# Substitutions in a minibinder against aldose 1-epimerase

The target was aldose 1-epimerase from Corynebacterium.

Target sequence: MDSLGEQPSNRAPVITISSGRYLAQIATYGGGIKSLTYDGRPLVETYPDDAFPPLNAGVVLAPWPNRTDAGAYDFQGQSYQLPITEPDRNNAIHGFVANAVWNIDLIRPARVILSTTIEPQQGWPWAIELAADYLLTDSGLRAQFTATTPHEAVPFGFGWHTYLSAQGAEVDKTTLRVGVDKQWMLDDRNLPTGELVQPTNDVSGGLPMAGKLLDDCFLAERTPVTTVLESQGVGVSMHCSEQFPWFQIFTPDPAWEMPYPGRGRSVAVEPMTTSPNGLNLGIDTIGAASPWHGTITISAYNKHS

Starting binder: MTEEEKQKEFEETMRDLFKIQIHLIVLKRKLKEMLENPDETMFTAEELEKMIDLVDEALEAVLEIIDIPVDAHDR

Backbone model:
């Protein structure tokens, strides 16, 4: 029968905002985006009202995006052990807030502010306050993210797990363009090998997505970065501020036994402040005197409109 | 000032604005928690409600300030 009887259901609040031709749903579970439409056509992949975000759709990733090797890292002369949340590959993945219910701090017809606190916990002895300010205008969705801490110095990385939709076009009929320059090669545990090479798929020049399977990390040597996913000039654009030079591109697929529910193939383009294994390879430091912020916008792309 | 010096001042100003934003959010949360049990505080429920309203007004003002430079850099 219904999900309450035999399957867990997501009862966390979802807030609807609108402006002009845009309508968005912001999910308190994971602190991110559930849906965004332009004239009723999707710009992101969505999910049912009572579902948890499938494949991390739309969730915020903090205080580190992607993987930390064996959950182990050093900071300022101390060693730390995070919980292993990807046991098949022995990694700690995607921080602490992707399955948190964020607080609602402001609701307006076109604006929602959510917040959450990362508390000291296993492998992470610091407190971080996070805020996500989602503003919808006639030009699209602006997501403004902020992090602060009472501590003098805390390692900090941020990512956003967005699945783009070209106004509903089938992925195999789309072309993806991401303004990145290099590919950071990953091993079979999805950790960087140390090789930064020319991308094997031409994502910067426009990659026809038919038959393409990626789970790969890319670096932009010039920021800000713009992403476009489109079919015949109709699609979605995502613009990321200078804080986001790293991108994971991930194409869950039935061939990997990972169909996106209700869609089959999907495309995640995940802007990140740091590379995979950033806690070990290089990550920002924030502090009481040096908060962090970043901005991502998502809008309809219409080449001839 | 050089263009580099102007850019650093801009970044410092934006960081200050976002710090104020988050502090107002945290303060509002604390006041709302107090309002659940005013007898455990030095404030009356009426005082807490008024303080929360004023924090909301301050947050709105800070958001309007933040939006000016963010809108200018949107294009």
């Amino acid at each position: 029968m219904d999900s309450l009887g035999e399957q867990p259901s997501n009862r966390a609040p979802v807030i609807t905002i609108s402006s002009g031709r845009y309508l968005a749903q912001i999910a308190t579970y994971g602190g991110g985006i559930k849906s965004l439409t332009y004239d009723g056509r999707p710009l992101v992949e969505t999910y049912p009202d009572d579902a948890f975000p499938p494949l991390n759709a739309g969730v915020v990733l903090a205080p580190w995006p992607n993987r930390t090797d064996a959950g182990a890292y050093d900071f300022q002369g101390q060693s730390y052990q995070l919980p292993i949340t990807e046991p098949d590959r022995n990694n700690a993945i995607h921080g602490f807030v992707a399955n948190a219910v964020w607080n609602i701090d402001l609701i307006r017809p076109a604006r929602v502010i959510l917040s959450t606190t990362i508390e000291p916990q296993q492998g992470w002895p610091w407190a971080i306050e996070l805020a996500a300010d989602y503003l919808l205008t006639d030009s699209g969705l602006r997501a403004q993210f902020t992090a602060t801490t009472p501590h003098e110095a805390v390692p900090f990385g941020f990512g956003w797990h967005t699945y783009l939709s070209a106004q509903g076009a089938e992925v195999d009929k789309t072309t993806l363009r991401v303004g990145v320059d290099k590919q950071w090669m990953l091993d079979d545990r999805n950790l960087p090998t140390g090789e930064l090479v020319q991308p094997t798929n031409d994502v910067s020049g426009g990659l026809p997505m038919a038959g393409k399977l990626l789970d790969d990390c890319f670096l932009a040597e010039r920021t800000p970065v713009t992403t476009v996913l489109e079919s015949q000039g109709v699609g979605v654009s995502m613009h990321c501020s200078e804080q986001f030079p790293w991108f994971q591109i991930f194409t869950p697929d039935p061939a990997w036994e990972m169909p996106y529910p209700g869609r089959g193939r999907s495309v995640a383009v995940e802007p990140m402040t740091t590379s995979p294994n950033g806690l070990n390879l290089g990550i920002d430091t924030i502090g009481a005197a040096s908060p962090w912020h970043g901005t991502i916008t998502i809008s309809a792309y219409n080449k001839h409109s | 000032m050089t263009e580099e010096e102007k850019q650093k001042e801009f970044e410092e100003t934006m960081r200050d604005l976002f710090k104020i934003q988050i502090h107002l959010i945290v303060l509002k949360r604390k006041l709302k928690e107090m309002l659940e049990n005013p007898d455990e505080t030095m404030f009356t429920a009426e005082e807490l409600e008024k303080m929360i309203d004023l924090v909301d007004e301050a947050l709105e003002a800070v958001l309007e300030i933040i939006d000016i430079p963010v809108d200018a850099h949107d294009r």

All structures and effects on binding were computed, so they are plausible estimates rather than measurements.

## Trial 1

F18N/K28Q/R29W changed helix 1 of the starting binder, the first template. Phe18 had rested against target Gln144 and His293, and Lys28 had hydrogen-bonded to the backbone of target Asp105. Arg29 had hydrogen-bonded to target Ser115 and Thr117 and formed a salt bridge with Glu129.

Carrying these substitutions, the modelled complex appeared far less stable than the template. No reliable pose emerged, so the cause remained unclear, although losing both an aromatic ring and a charge pair may have been costly.

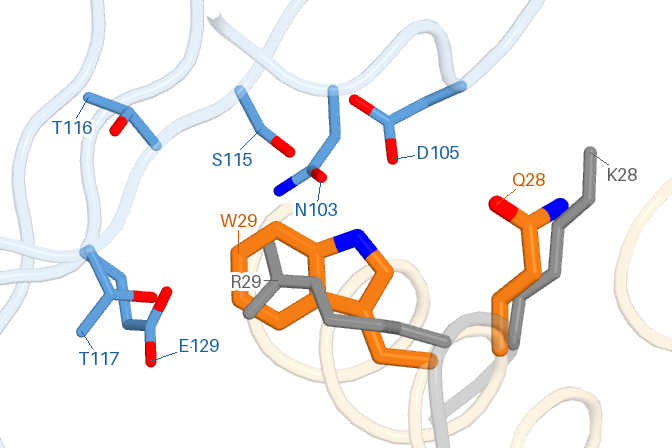
R29W and K28Q overlaid on the earlier pose, with old side chains gray, new ones orange, and target residues, including Asp105, Ser115, Thr117 and Glu129, blue. Dashes in these pictures mark polar contacts in a single prediction; the text goes by what most predictions agree on, which may be fewer bonds.

## Trial 2

L63T/V70F altered helix 2, where Leu63 had lain against target Arg111 and Ile113, and Val70 against target Arg142.

Predicted affinity increased, and the variant became the template. Thr63 retained only target Arg111, Phe70 stayed on target Arg142, and binder Gln21 gained a hydrogen bond to target Asp133. An aromatic ring can pair favorably with arginine, but neither substitution was tested alone.

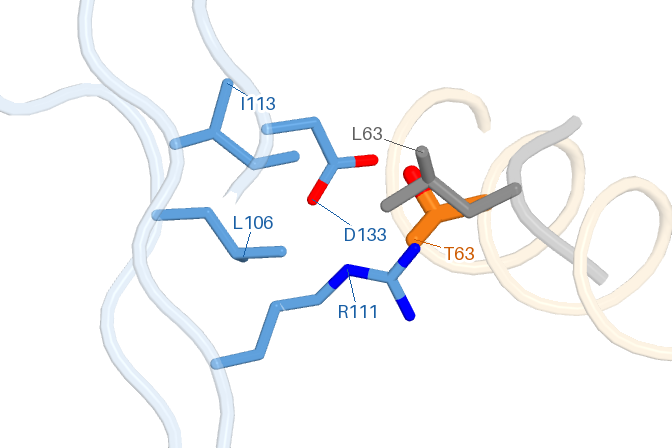
L63T beside target Leu106, Arg111, Ile113 and Asp133.

## Trial 3

F18Q replaced the helix 1 ring that touched target Gln144 and His293 with a polar amide.

The variant was dropped, as it was predicted to bind far worse. It could not be placed reliably on the target, suggesting that this template depended on the ring's broad packing surface.

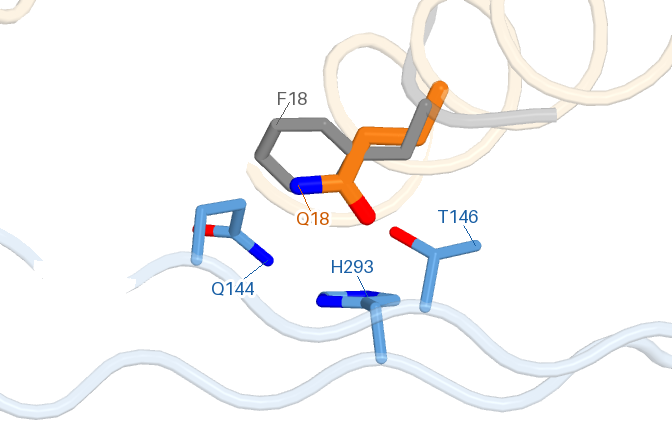
F18Q overlaid on the earlier pose, near target Gln144, Thr146 and His293.

## Trial 4

I22F/K28L/R29A changed helix 1. Ile22 had nestled across target strand residues Glu129 to Ala131 and Thr146 to Thr148, while Lys28 and Arg29 had bonded to target Asp105, Ser115, Thr117 and Glu129.

The computed complex looked much less stable than the template. Phe22 lost target Thr146 and Ala147, Leu28 only grazed target Asp105, and Ala29 had no lasting partner. Lost polar bonds, a poorly fitting ring, or both could have been responsible.

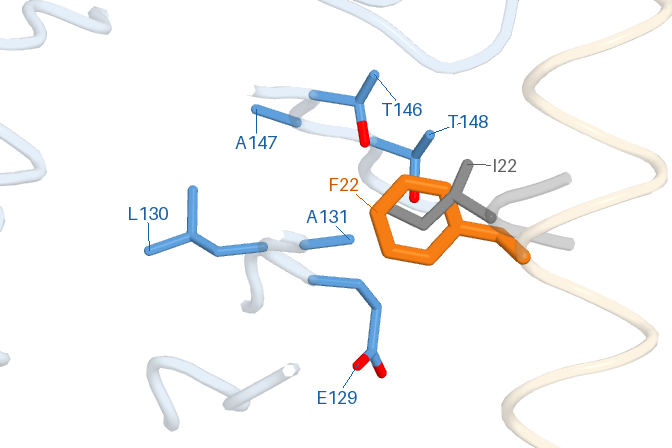
I22F against target Glu129 to Ala131 and Thr146 to Thr148.

## Trial 5

I22L/T63I/F70N involved both helices. Ile22 had occupied the patch around target Ala131, Thr63 had touched target Arg111, and Phe70 had leaned on target Arg142.

Relative to the template, predicted affinity decreased. All three replacements kept those partners, and Ile63 added target Ile113, so the contacts did not explain the decline.

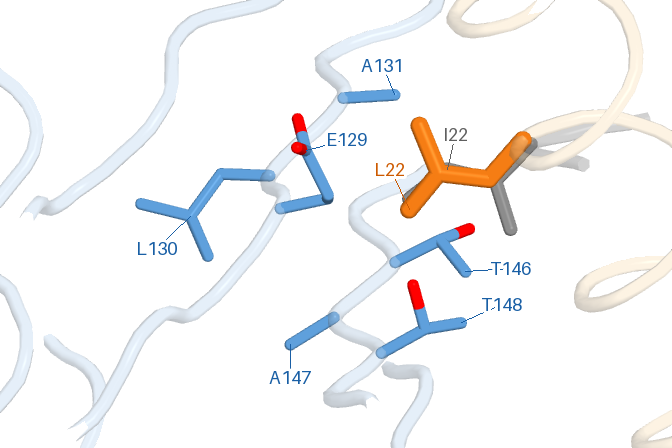
I22L among target Glu129, Ala131, Thr146 and Thr148.

## Trial 6

Q7H/V26I/T63L combined two helix 1 substitutions with a reversion in helix 2. Gln7 had lacked a steady partner, Val26 had touched target Glu129, and Thr63 target Arg111.

This variant was a keeper, expected to bind better, and became the template. His7 packed against and hydrogen-bonded to target loop residue Glu242, Ile26 stayed on target Glu129, and Leu63 regained target Ile113. Binder Glu11 also gained a hydrogen bond to target His293. The wider interface probably helped, though no single substitution could be credited.

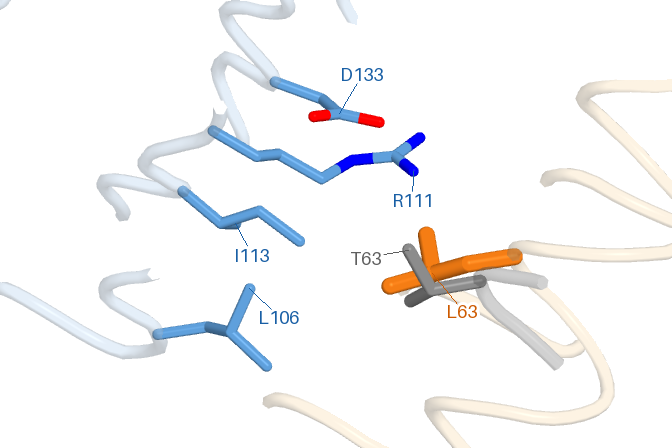
T63L beside target Leu106, Arg111, Ile113 and Asp133.

## Trial 7

E11T/E60I/D67P removed three acids. In helix 1, Glu11 had hydrogen-bonded to target Gln243 and His293, close to the like-charged Glu242. In helix 2, Glu60 had formed a salt bridge with target Arg108, and Asp67 with target Arg111 and Arg142.

With these substitutions, the modelled complex appeared far less stable than the template. The pose shifted: Thr11 merely brushed target Glu242, Ile60 lay on target Leu106 and Arg108, and Pro67 scarcely reached target Arg142. Lost polar bonds and proline's tendency to break helices plausibly outweighed any relief of repulsion.

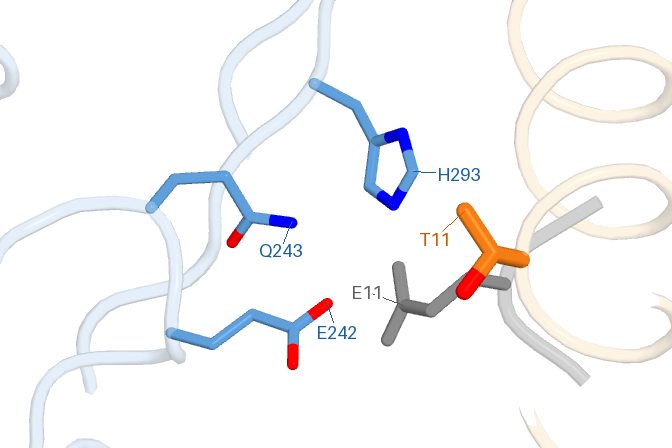
E11T near target Glu242, Gln243 and His293.

## Trial 8

R15E/F70Y reversed a charge in helix 1 and added a hydroxyl in helix 2. Arg15 had touched target Pro291 and His293, and Phe70 target Arg142.

Predicted affinity was roughly maintained, and the template stayed. Glu15 kept target Pro291, Tyr70 reached target Arg142 and Gln144, and binder Asp71 paired with that arginine. A positive charge at binder position 15 seemed dispensable, unless opposing effects cancelled.

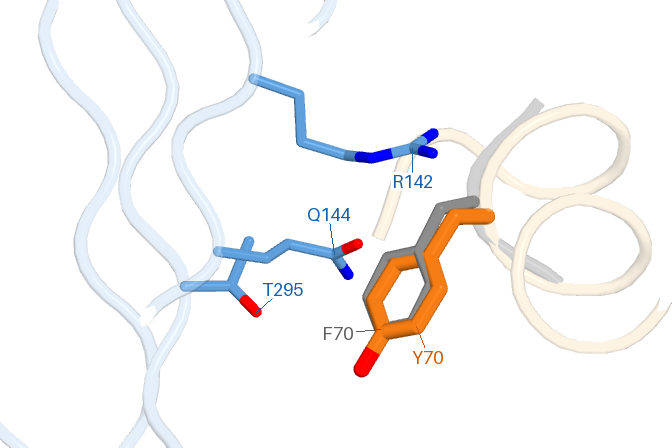
F70Y near target Arg142, Gln144 and Thr295.

## Trial 9

F18Q/K28I replaced two helix 1 residues: the ring on target Gln144 and His293, and the lysine bonded to the backbone of target Asp105.

Expected to bind worse than the template, the variant was discarded. Gln18 touched target His293 and hydrogen-bonded to Thr146, but Ile28 made no persistent contact, and binder Arg29 lost target Thr117. The new bond apparently could not repay these losses.

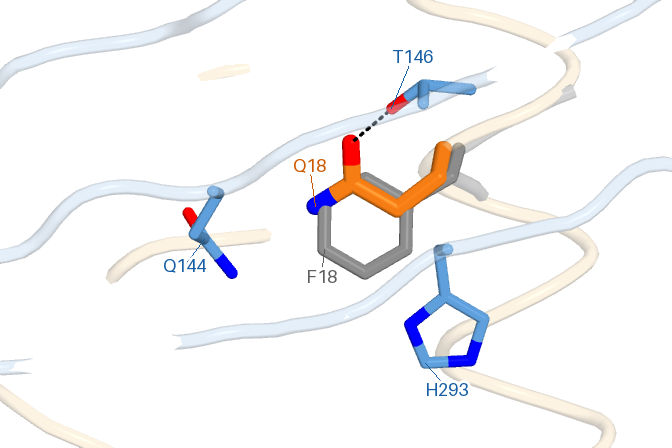
F18Q beside target Gln144, Thr146 and His293.

## Trial 10

K19W/I22S/F70T changed Lys19, which had touched target Pro291 from helix 1, along with Ile22 on the target's Ala131 patch and Phe70 on target Arg142.

The predicted complex appeared less stable than the template. Trp19, Ser22 and Thr70 hydrogen-bonded to the target's Ala288 backbone, Thr146 and Gln144, respectively, but the small serine gave up most of isoleucine's packing. Surface hydrogen bonds compete with water and may have been poor compensation.

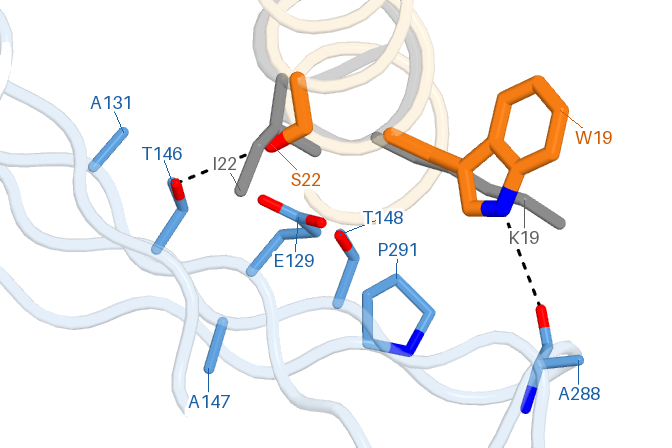
I22S and K19W with target Ala131, Thr146, Thr148, Ala288 and Pro291.

## Trial 11

K19G removed the helix 1 side chain lying against target Pro291.

Computed affinity rose, making this the new template. Gly19 hardly contacted target Pro291, and binder Arg15 traded target His293 for Ser290. Target Arg142 gained a hydrogen bond to the backbone of binder Phe70 and a salt bridge with binder Asp71. Since glycine usually weakens helices, the benefit was probably indirect, perhaps from the binder settling differently.

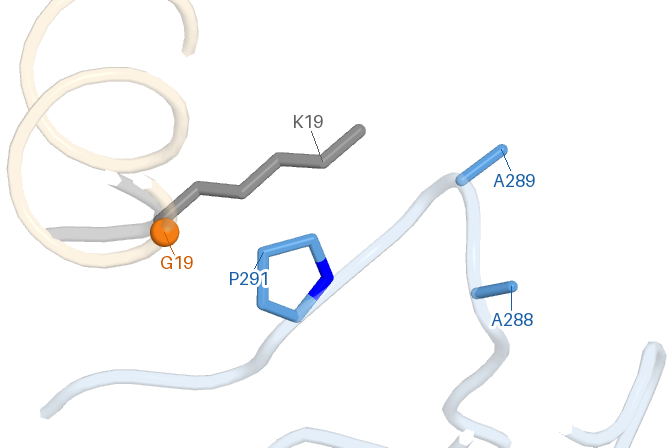
K19G near target Ala288, Ala289 and Pro291.

## Trial 12

R29K exchanged the helix 1 arginine bonded to target Ser115, Thr117 and Glu129 for another positive residue.

The variant brought no clear gain or loss in predicted binding and was not adopted. Lys29 lost target Thr117 but kept the Ser115 hydrogen bond and Glu129 salt bridge, which apparently sufficed.

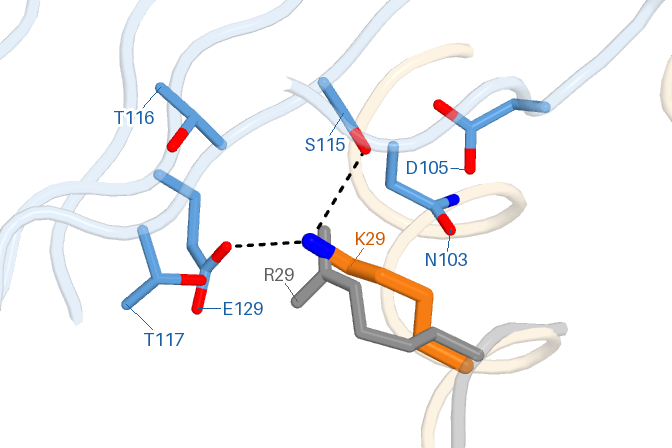
R29K beside target Ser115, Thr117 and Glu129.

## Trial 13

F18Q/Q21K/I25V ran along helix 1. Phe18 had contacted target Gln144 and His293, Gln21 had hydrogen-bonded to target Asp133, and Ile25 had touched target Asp105.

The modelled complex appeared about as stable as the template, which was retained. Gln18 hydrogen-bonded to target Gln144 and Thr146 while touching His293, Lys21 formed a salt bridge with target Asp133, and Val25 kept target Asp105. F18Q alone had been very costly in trial 3, so the new charge pair or the intervening template changes may have compensated.

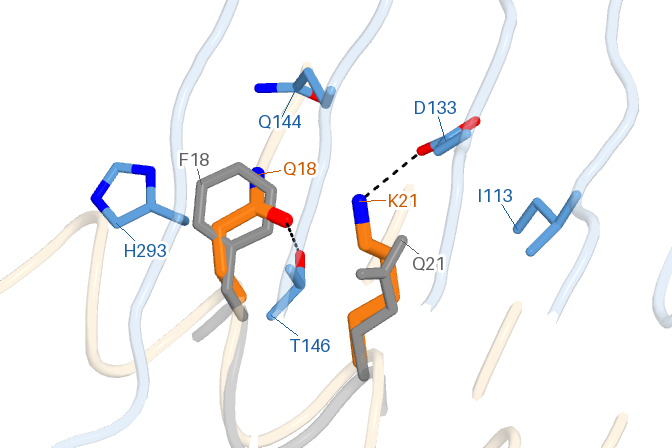
F18Q and Q21K with target Asp133, Gln144, Thr146 and His293.

## Trial 14

R15E/L59R/D67P spanned both helices. Arg15 had rested on target Ser290 and Pro291, Leu59 on target Leu106, and Asp67 had bridged target Arg111 and Arg142.

Predicted affinity fell far below the template's, and no trustworthy pose was found. Because R15E had been tolerated in trial 8, suspicion fell on the helix 2 proline and on placing a charge against the target's nonpolar Leu106.

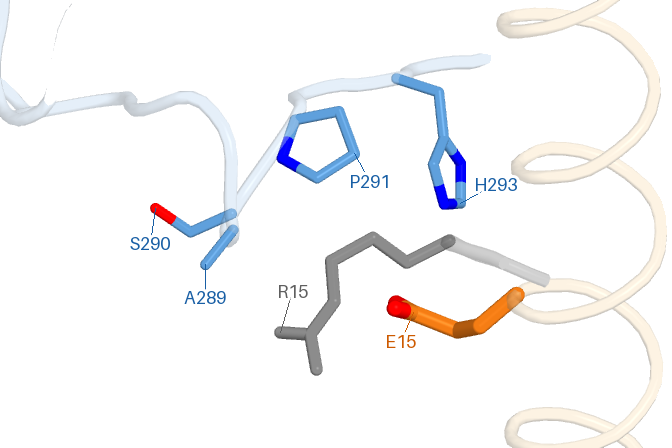
R15E near target Ser290, Pro291 and His293.

## Trial 15

E11S/R15I/D67M replaced three charged binder residues. Glu11 had bonded to target Gln243 and His293, Arg15 had touched target Ser290 and Pro291, and Asp67 had paired with target Arg111 and Arg142.

The variant was dropped, with far weaker binding predicted. Ser11 only skimmed target Glu242, which binder His7 no longer contacted. Ile15 kept target Pro291, and Met67 lay against target Leu135 and Arg142 without salt bridges. Methionine suits helices, so lost polar bonds seemed a likelier cause than helix damage.

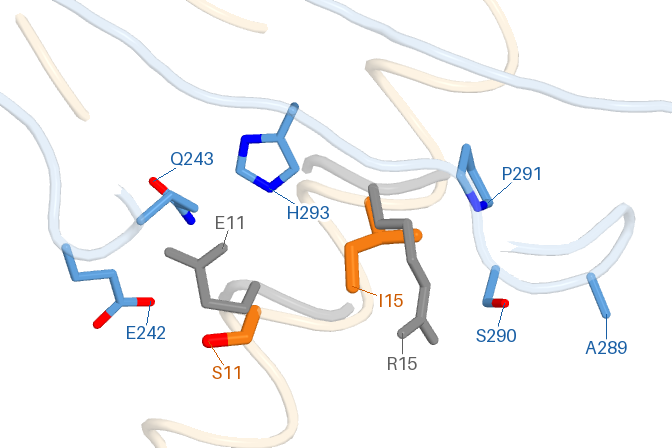
R15I and E11S with target Glu242, Gln243, Pro291 and His293.

## What the predictions favored

The best design came from trial 11. It carried Q7H/K19G/V26I/V70F, had a confidently modelled interface, and was predicted to bind far better than the starting binder.

Final binder: MTEEEKHKEFEETMRDLFGIQIHLIILKRKLKEMLENPDETMFTAEELEKMIDLVDEALEAVLEIIDIPFDAHDR

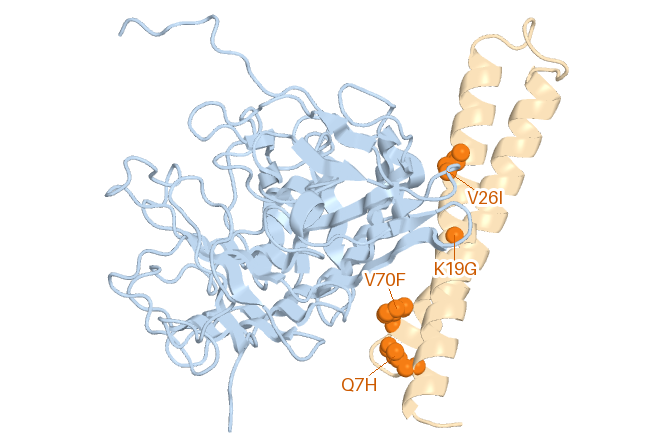
The final complex, with the target pale blue, the binder pale orange, and side chains differing from the start as orange spheres.

On binder helix 1, the predictions favored Ile22 on the target's Ala131 patch and Phe18 against target Gln144 and His293, with Gln18 tolerated in only one combination. They also favored Lys28 at the backbone of target Asp105 and either arginine or lysine at position 29, facing target Glu129. Glycine improved on lysine at position 19, while His7 and Ile26 were supported only as part of a group.

On binder helix 2, they favored acids at positions 60 and 67 opposite the target's arginines, leucines at 59 and 63, and an aromatic ring at 70. Choices to avoid, judged only from combined substitutions, were replacing binder Ile22, stripping the charge from binder Glu11, Lys28 or Arg29, and especially giving up Asp67, the binder's bridge between target Arg111 and Arg142.